An aspartate in a loop of the target, flanked in the modelled complex by binder arginines, is the most distinctive residue of this site. The target is a ribosomal subunit interface protein from Candidatus Kaiserbacteria, possibly a single domain of it, and the binder is a helical minibinder of 82 residues. All structures and binding effects described here are model predictions, and none should be taken as an experimental result.

Target sequence: MSLPMINFKITNTEISDQLKDIAENKLSTLEKFIGDAPAICDLEFERITNHHQSGEIHRAEVNLEINGKLYRAEATADSFEKAIDDVRAELYNELQSQQGKKETLMKRGARKVKEMMRFGR

Starting binder sequence: MSLVEKKLKEISEGLEIIKESLKKVKNKKDERRIRRYFRTVELLKNRVQKMIKEGESEDEILDTAQKALNNYEQFKRRFLSQ

Backbone model:
């Protein structure tokens, strides 16, 4: 409940108020990286229609702007709850890395480089 | 008054209300949260004004202005329940 306002965009699906509350609660763990800086959080939930079938059709994308700097993460999973949790974990790792060092360019492979944060140091 | 001008007026009025709440807050954690709302709404207002000056589409301008108002509405729910 302490995260800045989340601006929801819903694409090709409907989401419940319960899911919005879940997303808010999960993303609230990022508040410690924001403090009193201006922050704009855009969260998109999208259901992907795809002939390839498997159960990973629930996409979540967050664009979090803190003090003018954009942090982006996305994930696709078997549910929106899982997808948003994956996005939260990715953003947490990115923000934690930036807090300890100068900002680094974020790339698709950045999750593989962040294993030291998961390793605990 | 145009819809854009109406929203800018609402945003400006909201900023004054947030500012008054900031003067009254005693809790440091709440102070930081209220200041964050103020800075966010202020940044979005400035962005709207820049978008108008640069001739951005009305839809994009209104979308940005609505983000400012949504932040103000959330501030009201969390801090002005009375």
């Amino acid at each position: 409940m302490s995260l800045p306002m989340i601006n929801f965009k819903i694409t090709n699906t409907e989401i419940s108020d319960q899911l919005k509350d879940i997303a808010e609660n999960k993303l609230s763990t990022l508040e410690k990286f924001i403090g009193d800086a201006p922050a704009i959080c855009d969260l998109e939930f999208e259901r992907i229609t795809n002939h390839h079938q498997s159960g990973e059709i629930h996409r979540a994308e967050v664009n979090l702007e803190i003090n003018g700097k954009l942090y982006r993460a996305e994930a696709t999973a078997d549910s929106f709850e899982k997808a948003i949790d994956d996005v939260r974990a990715e953003l947490y790792n990115e923000l934690q890395s930036q807090q300890g060092k100068k900002e680094t360019l974020m790339k698709r492979g950045a999750r593989k480089v962040k294993e030291m944060m998961r390793f605990g140091r | 008054m145009s819809l854009v001008e109406k929203k800018l007026k609402e945003i400006s009025e909201g900023l004054e209300i947030i500012k008054e709440s900031l003067k009254k807050v005693k809790n440091k954690k709440d102070e930081r949260r209220i200041r964050r709302y103020f800075r966010t709404v202020e940044l979005l207002k400035n962005r709207v004004q820049k978008m108008i000056k640069e001739g951005e589409s009305e839809d994009e301008i209104l979308d940005t202005a609505q983000k400012a108002l949504n932040n103000y509405e959330q501030f009201k729910r969390r801090f002005l329940s009375q």

The aspartate is target D36. On binder helix 2, R32, R35, R36 and R39 all lie against it, with R35 and R39 forming salt bridges. Binder R36 also pairs with target E31 and hydrogen-bonds to the backbone of target S2 and G35, while binder R33 rests against S2. Further along the helix, T40, L43, L44 and R47 meet target A39, P38, I40 and E65, respectively. Binder helix 3 follows the target's N-terminal segment, from N7 back to M1, and reaches D42 on a strand.

Each round tests a mutation in the parent, meaning the best design so far, and is judged against it. The starting design is the first parent.

The model suggests that K67H leaves affinity for the target far lower than before. In the parent, K67 on binder helix 3 lies against target N7 and forms a salt bridge with target D42, whereas the variant has no reliable bound pose. Histidine is shorter than lysine and mostly uncharged at neutral pH, so it probably cannot replace that ion pair.

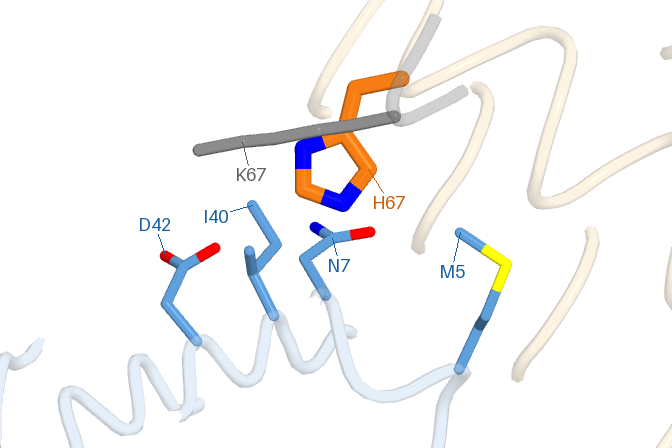
Binder K67H near target M5, N7, I40 and D42, with the old side chain in gray, the new one in orange and target residues in blue. Dashes in these pictures mark polar contacts in a single prediction; the discussion ignores those that don't recur across predictions.

If we introduce N71H, we see much looser predicted binding. N71, also on binder helix 3, sits against target M5, and with histidine there the model cannot place the binder with confidence. The ring may be too bulky for the space beside the methionine.

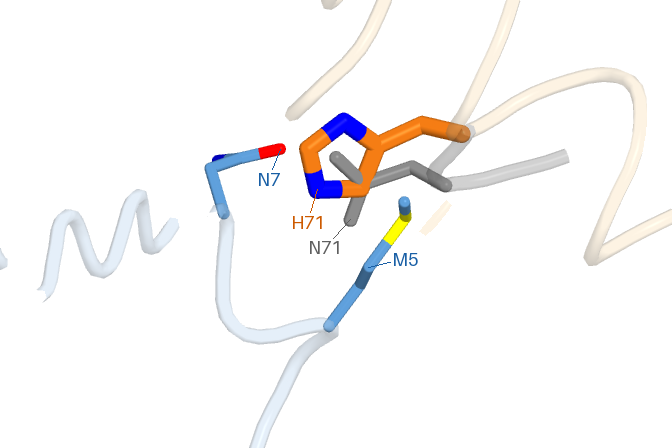
Binder N71H with target M5 and N7.

For R32F, the predicted outcome is a large loss of affinity. R32 on binder helix 2 rests on target D36 without forming a salt bridge, and the variant yields no dependable complex. One possible reading is that a rigid aromatic ring fits poorly against this loop, where a flexible chain can adapt.

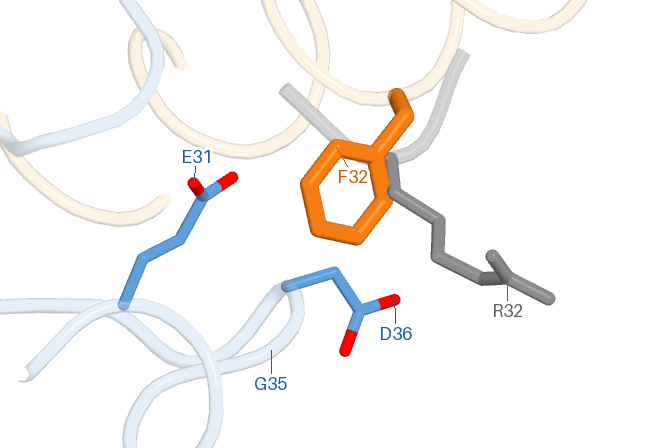
Binder R32F with target E31, G35 and D36.

The model suggests that R78Y leaves affinity about where it was. R78, near the end of binder helix 3, hydrogen-bonds to the backbone of target M1, while tyrosine only grazes target S2 and E24. Chain termini are often mobile, which may explain why giving up this bond costs so little. The parent is retained.

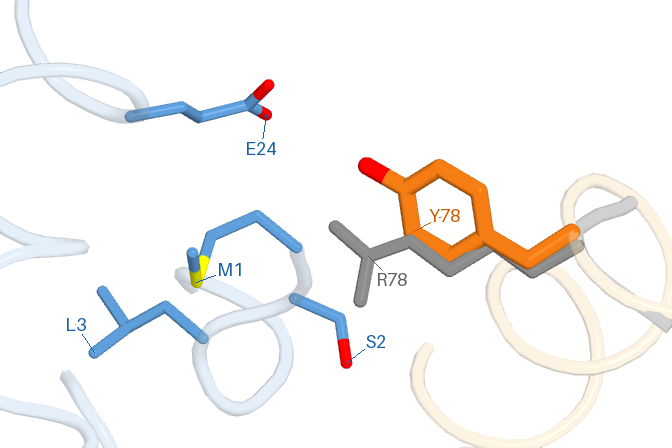
Binder R78Y with target M1, S2, L3 and E24.

With R39K, predicted binding holds steady. Lysine at this helix 2 position keeps the contact with target P38 but loses the arginine's packing, salt bridge and backbone hydrogen bond with target D36. Binder R35 also loses its bridge to D36, while binder R36 gains contact with target I34 and A37. The new packing may offset the losses, but the mutation is not adopted.

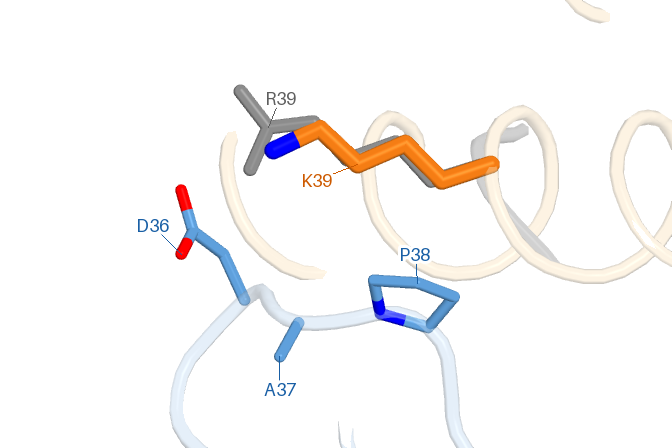
Binder R39K with target D36, A37 and P38.

For L44Y, the prediction is a sharp drop in affinity. L44 on binder helix 2 makes a hydrophobic contact with I40 on a target strand, and the tyrosine variant has no convincing pose. A long ring tipped with a hydroxyl is plausibly the wrong shape for this spot.

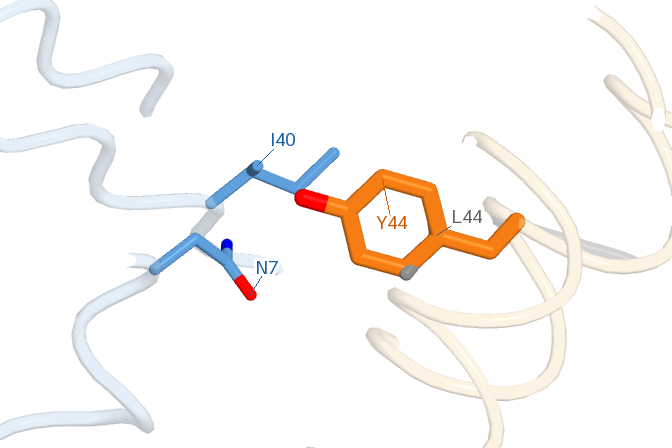
Binder L44Y, laid onto the parent's pose, with target N7 and I40.

According to the model, R47M leaves affinity far lower than before. R47 on binder helix 2 forms a salt bridge with target E65, and with methionine no bound arrangement is trustworthy. Methionine offers a long, flexible chain but no charge, which suggests that the ion pair helps to anchor this end of the helix.

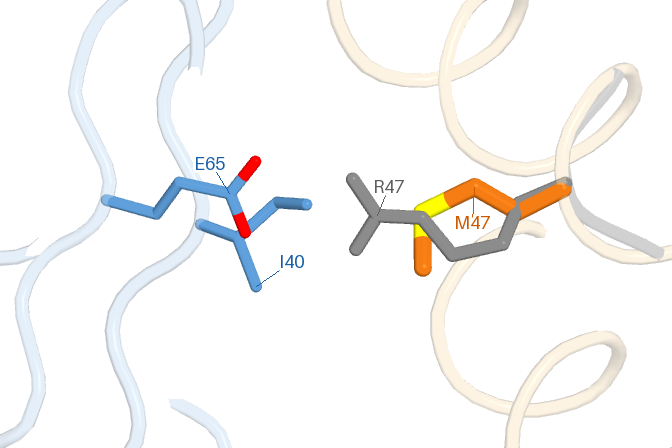
Binder R47M, laid onto the parent's pose, with target I40 and E65.

If we introduce L44I, the model gives looser binding. Isoleucine still touches target I40, and binder R36 gains contact with target A37, but binder R35 and R39 both lose their salt bridges to target D36. Isoleucine has leucine's volume but branches closer to the backbone, so it may seat the helix differently enough to disturb distant contacts.

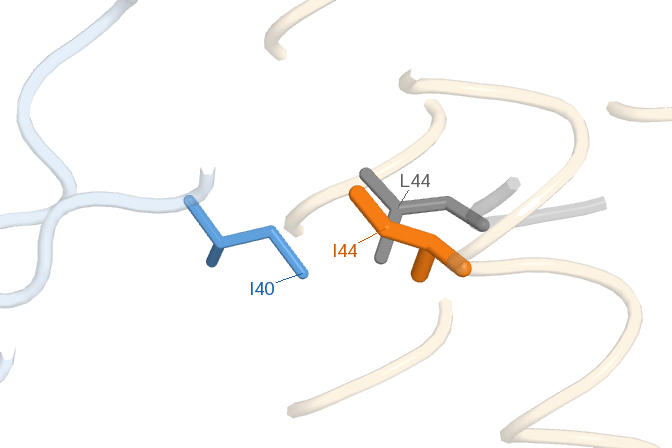
Binder L44I with target I40.

For T40V, the predicted outcome is a loss of affinity. T40 on binder helix 2 hydrogen-bonds to the backbone of target A39; valine, similar in shape but lacking the hydroxyl, leans on target P38 instead, and the pose shifts. Binder R32 gains a salt bridge to target D36, but binder R35 and R39 lose theirs, and binder R36 loses its bridge to target E31. The hydroxyl appears to hold the helix in register.

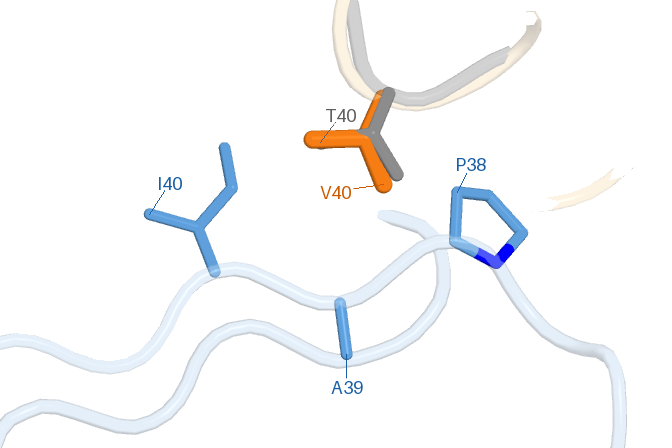
Binder T40V with target P38, A39 and I40, the parent laid onto the new pose.

The model suggests that R39H lowers affinity. Like lysine, histidine at this binder position keeps only the contact with target P38, and binder R35 again loses its bridge to target D36. Those losses alone cannot explain the result, since R39K shares them. Histidine may fare worse because it carries little positive charge and brings no compensating contacts from binder R36.

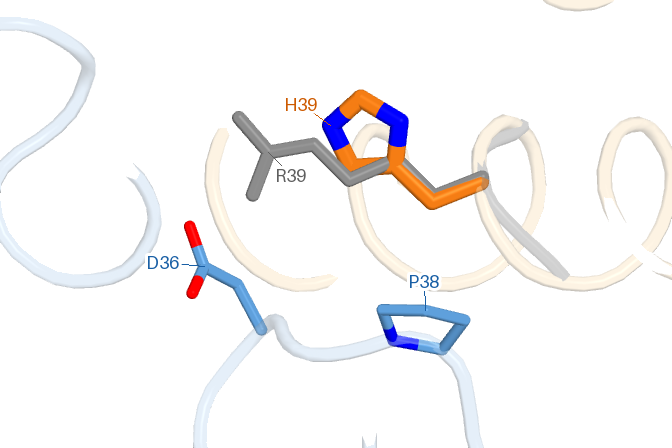
Binder R39H with target D36 and P38, the parent laid onto the new pose.

With L44M, predicted binding is much looser. The parent's leucine lies against target I40, but the methionine variant cannot be positioned reliably. Since methionine is also hydrophobic, the contact seems to depend on leucine's compact, branched shape as well as its nonpolar surface.

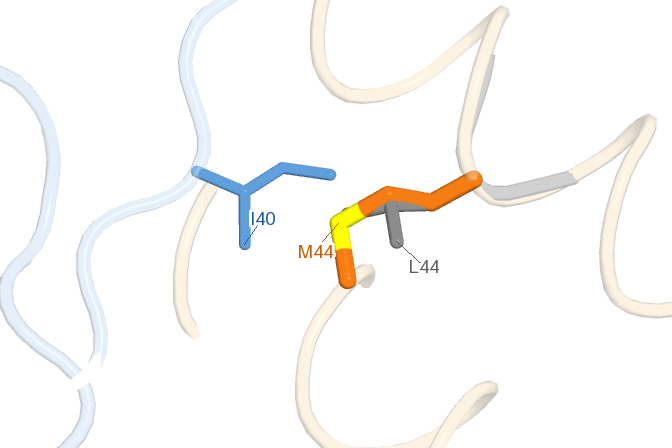
Binder L44M, laid onto the parent's pose, with target I40.

For N70F, the model predicts a large loss of affinity. N70 on binder helix 3 touches target M5, and no credible pose remains after the substitution. Although aromatic rings often pack well with methionine, this result and N71H together suggest that there is little room for one here.

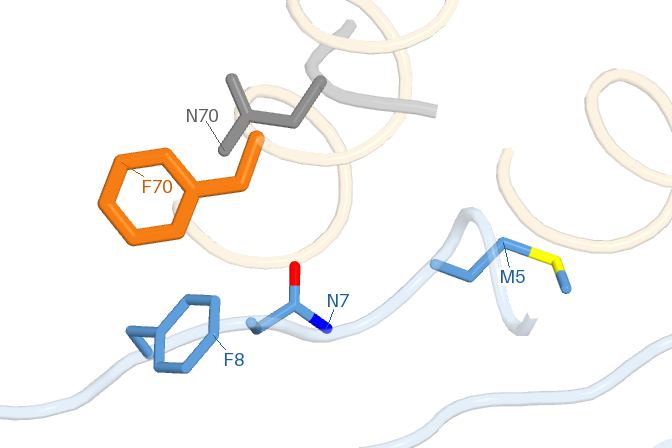
Binder N70F with target M5, N7 and F8.

In the model, T40I leaves affinity far below the parent's. Isoleucine cannot make the threonine's hydrogen bond to the backbone of target A39, and the variant has no well-defined complex. It fares worse than valine, probably because it adds bulk as well as removing the hydroxyl.

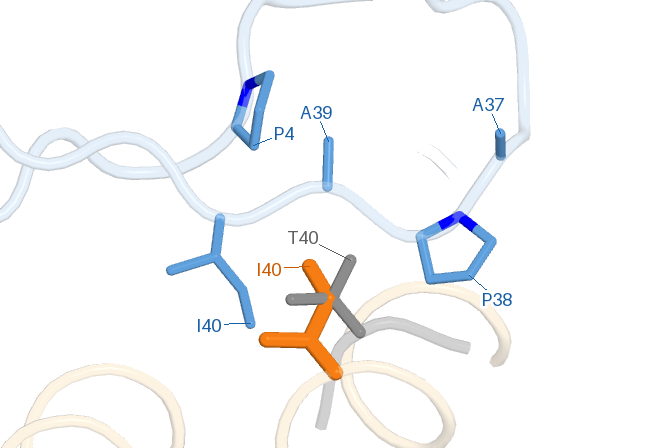
Binder T40I with target P4, A37, P38, A39 and I40.

If we introduce R32M, we see much tighter predicted binding. Methionine keeps the contact with target D36 and extends it to target G35, while neighbouring binder R33 gains a salt bridge to target E31. Glycine leaves the loop backbone exposed, and a slender, flexible side chain can plausibly lie along it where phenylalanine cannot. Removing a charge from this arginine-rich patch may also ease repulsion within the binder. The R32M variant becomes the parent.

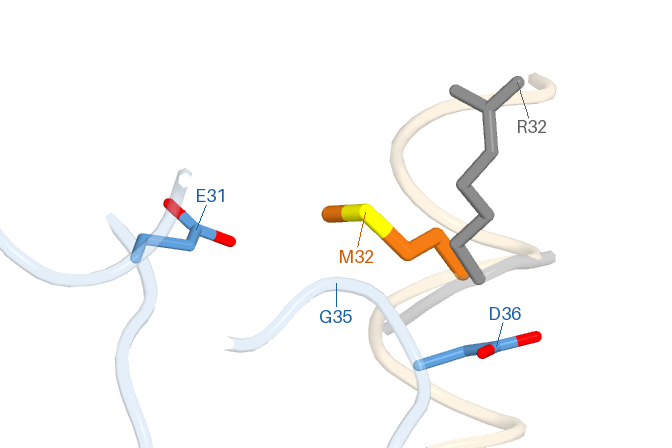
Binder R32M with target E31, G35 and D36.

For L43F, the predicted outcome is a gain of affinity. Leucine at this helix 2 position touches target P38, whereas phenylalanine covers both P38 and I40. Aromatic rings stack well on proline, and the larger side chain probably buries more of this nonpolar patch. The mutation is carried forward, making R32M+L43F the parent.

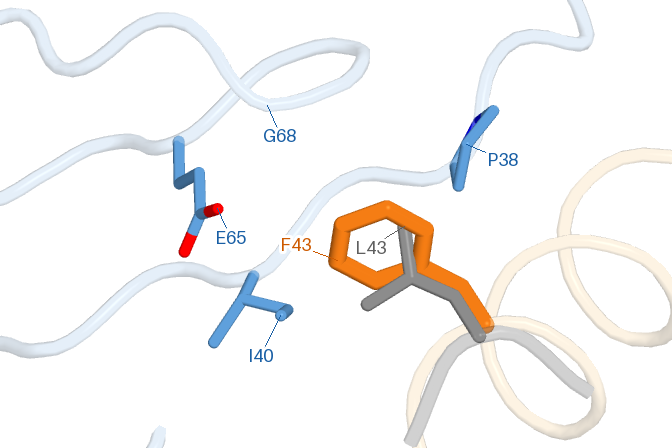
Binder L43F with target P38, I40, E65 and G68.

The model suggests that K7M leaves affinity essentially unchanged. Position 7 is on binder helix 1, and neither lysine nor methionine makes a lasting contact with the target. The charge there seems to matter little to the interface, and the parent stands.

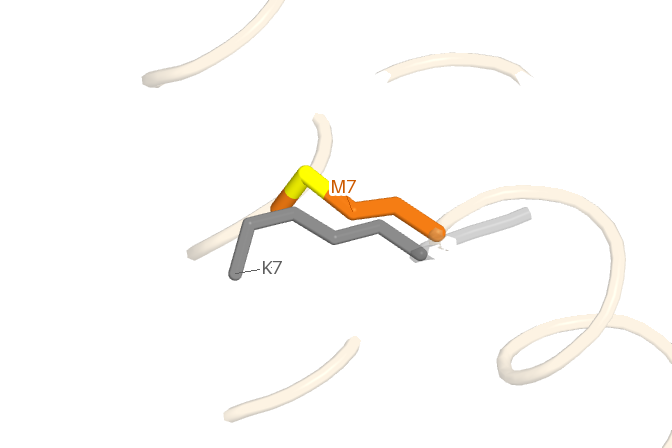
Binder K7M, with no target residue close enough to be drawn.

With L44Q, predicted binding loosens. Glutamine still touches target I40, binder Y37 gains contact with target P4, and binder N71 gains a hydrogen bond to the backbone of target M5. These additions do not account for the decline, which more likely comes from setting an unbranched, polar side chain against isoleucine. Leucine is kept.

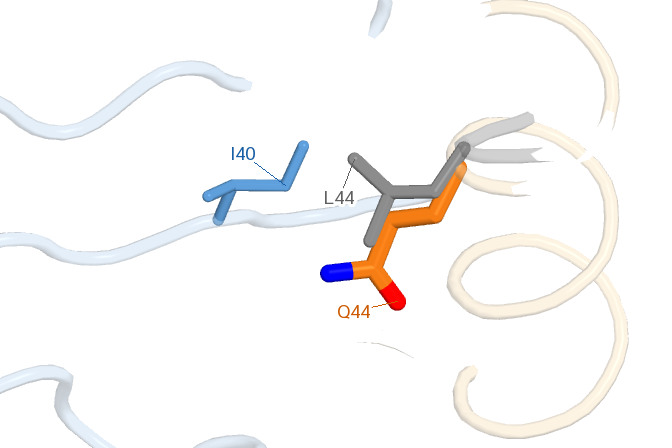
Binder L44Q with target I40.

For E54D, the model predicts no real change in affinity. Neither residue at this position, late in binder helix 2, engages the target consistently. Shortening the side chain while keeping its charge would be expected to do little here, and the mutation is not retained.

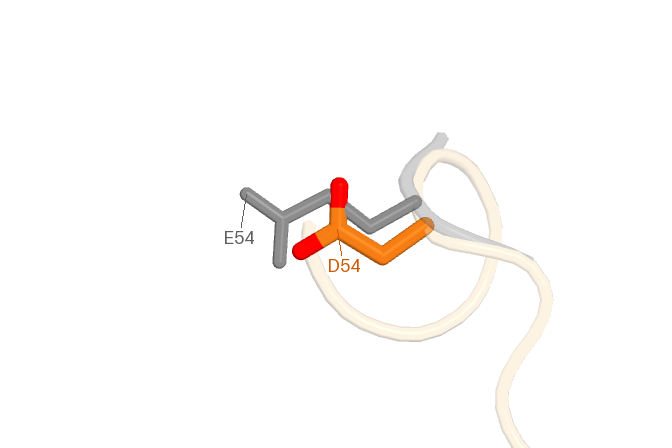
Binder E54D, with no target residue close enough to be drawn.

The model suggests that V41I leaves affinity about where it was. Although position 41 adjoins T40 on binder helix 2, neither valine nor isoleucine has a persistent contact with the target. The extra carbon appears to be tolerated without benefit, so the parent is unchanged.

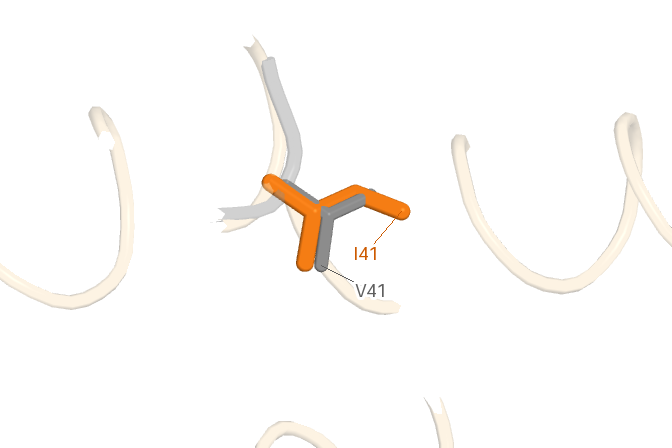
Binder V41I, with no target residue close enough to be drawn.

The best design overall is R32M+L43F. It is predicted to bind far better than the starting design, and its interface is modelled with confidence.

Final binder sequence: MSLVEKKLKEISEGLEIIKESLKKVKNKKDEMRIRRYFRTVEFLKNRVQKMIKEGESEDEILDTAQKALNNYEQFKRRFLSQ

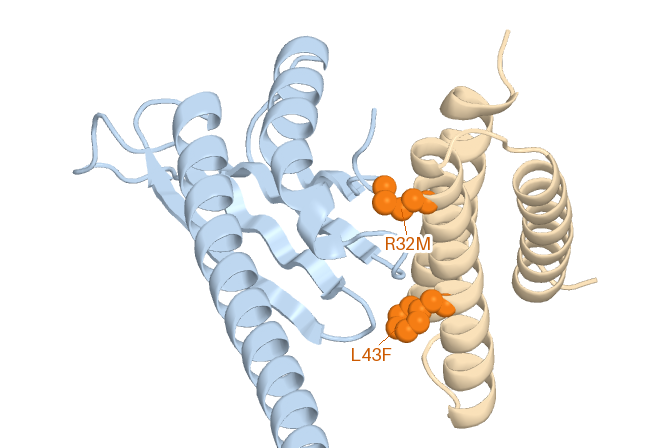
The whole final complex, with the target in pale blue, the binder in pale orange and the side chains that differ from the start as orange spheres.

Against this target, the predictions favor a binder whose helix 2 combines charge pairing with closely fitted packing. At binder position 32 they favor a flexible, uncharged methionine, lying against target E31, G35 and D36, over arginine and especially over phenylalanine. In the best design, binder R33 and R36 pair with target E31, and binder R35 and R39 with target D36. Of these arginines only R39 is varied, and it tolerates lysine but not histidine.

In the middle of the interface, the predictions favor threonine at binder position 40 for its hydrogen bond to the target A39 backbone, phenylalanine at 43 to span target P38 and I40, and leucine at 44 against I40. Every replacement tried at 40 or 44 lowers predicted affinity, even those of similar size. Positive side chains are favored at binder positions 47 and 67, opposite target E65 and D42.

Around target M5, the small amides N70 and N71 of the binder are preferred to the rings tried there, and binder Q74 supplies a backbone hydrogen bond that remains untested. Binder positions 7, 41, 54 and 78 accept the substitutions tried with little predicted effect. The changes to avoid, by these predictions, are removing the hydroxyl at binder position 40, altering the leucine at 44, losing the charge at 47 or 67, and placing rings at 32, 70 or 71.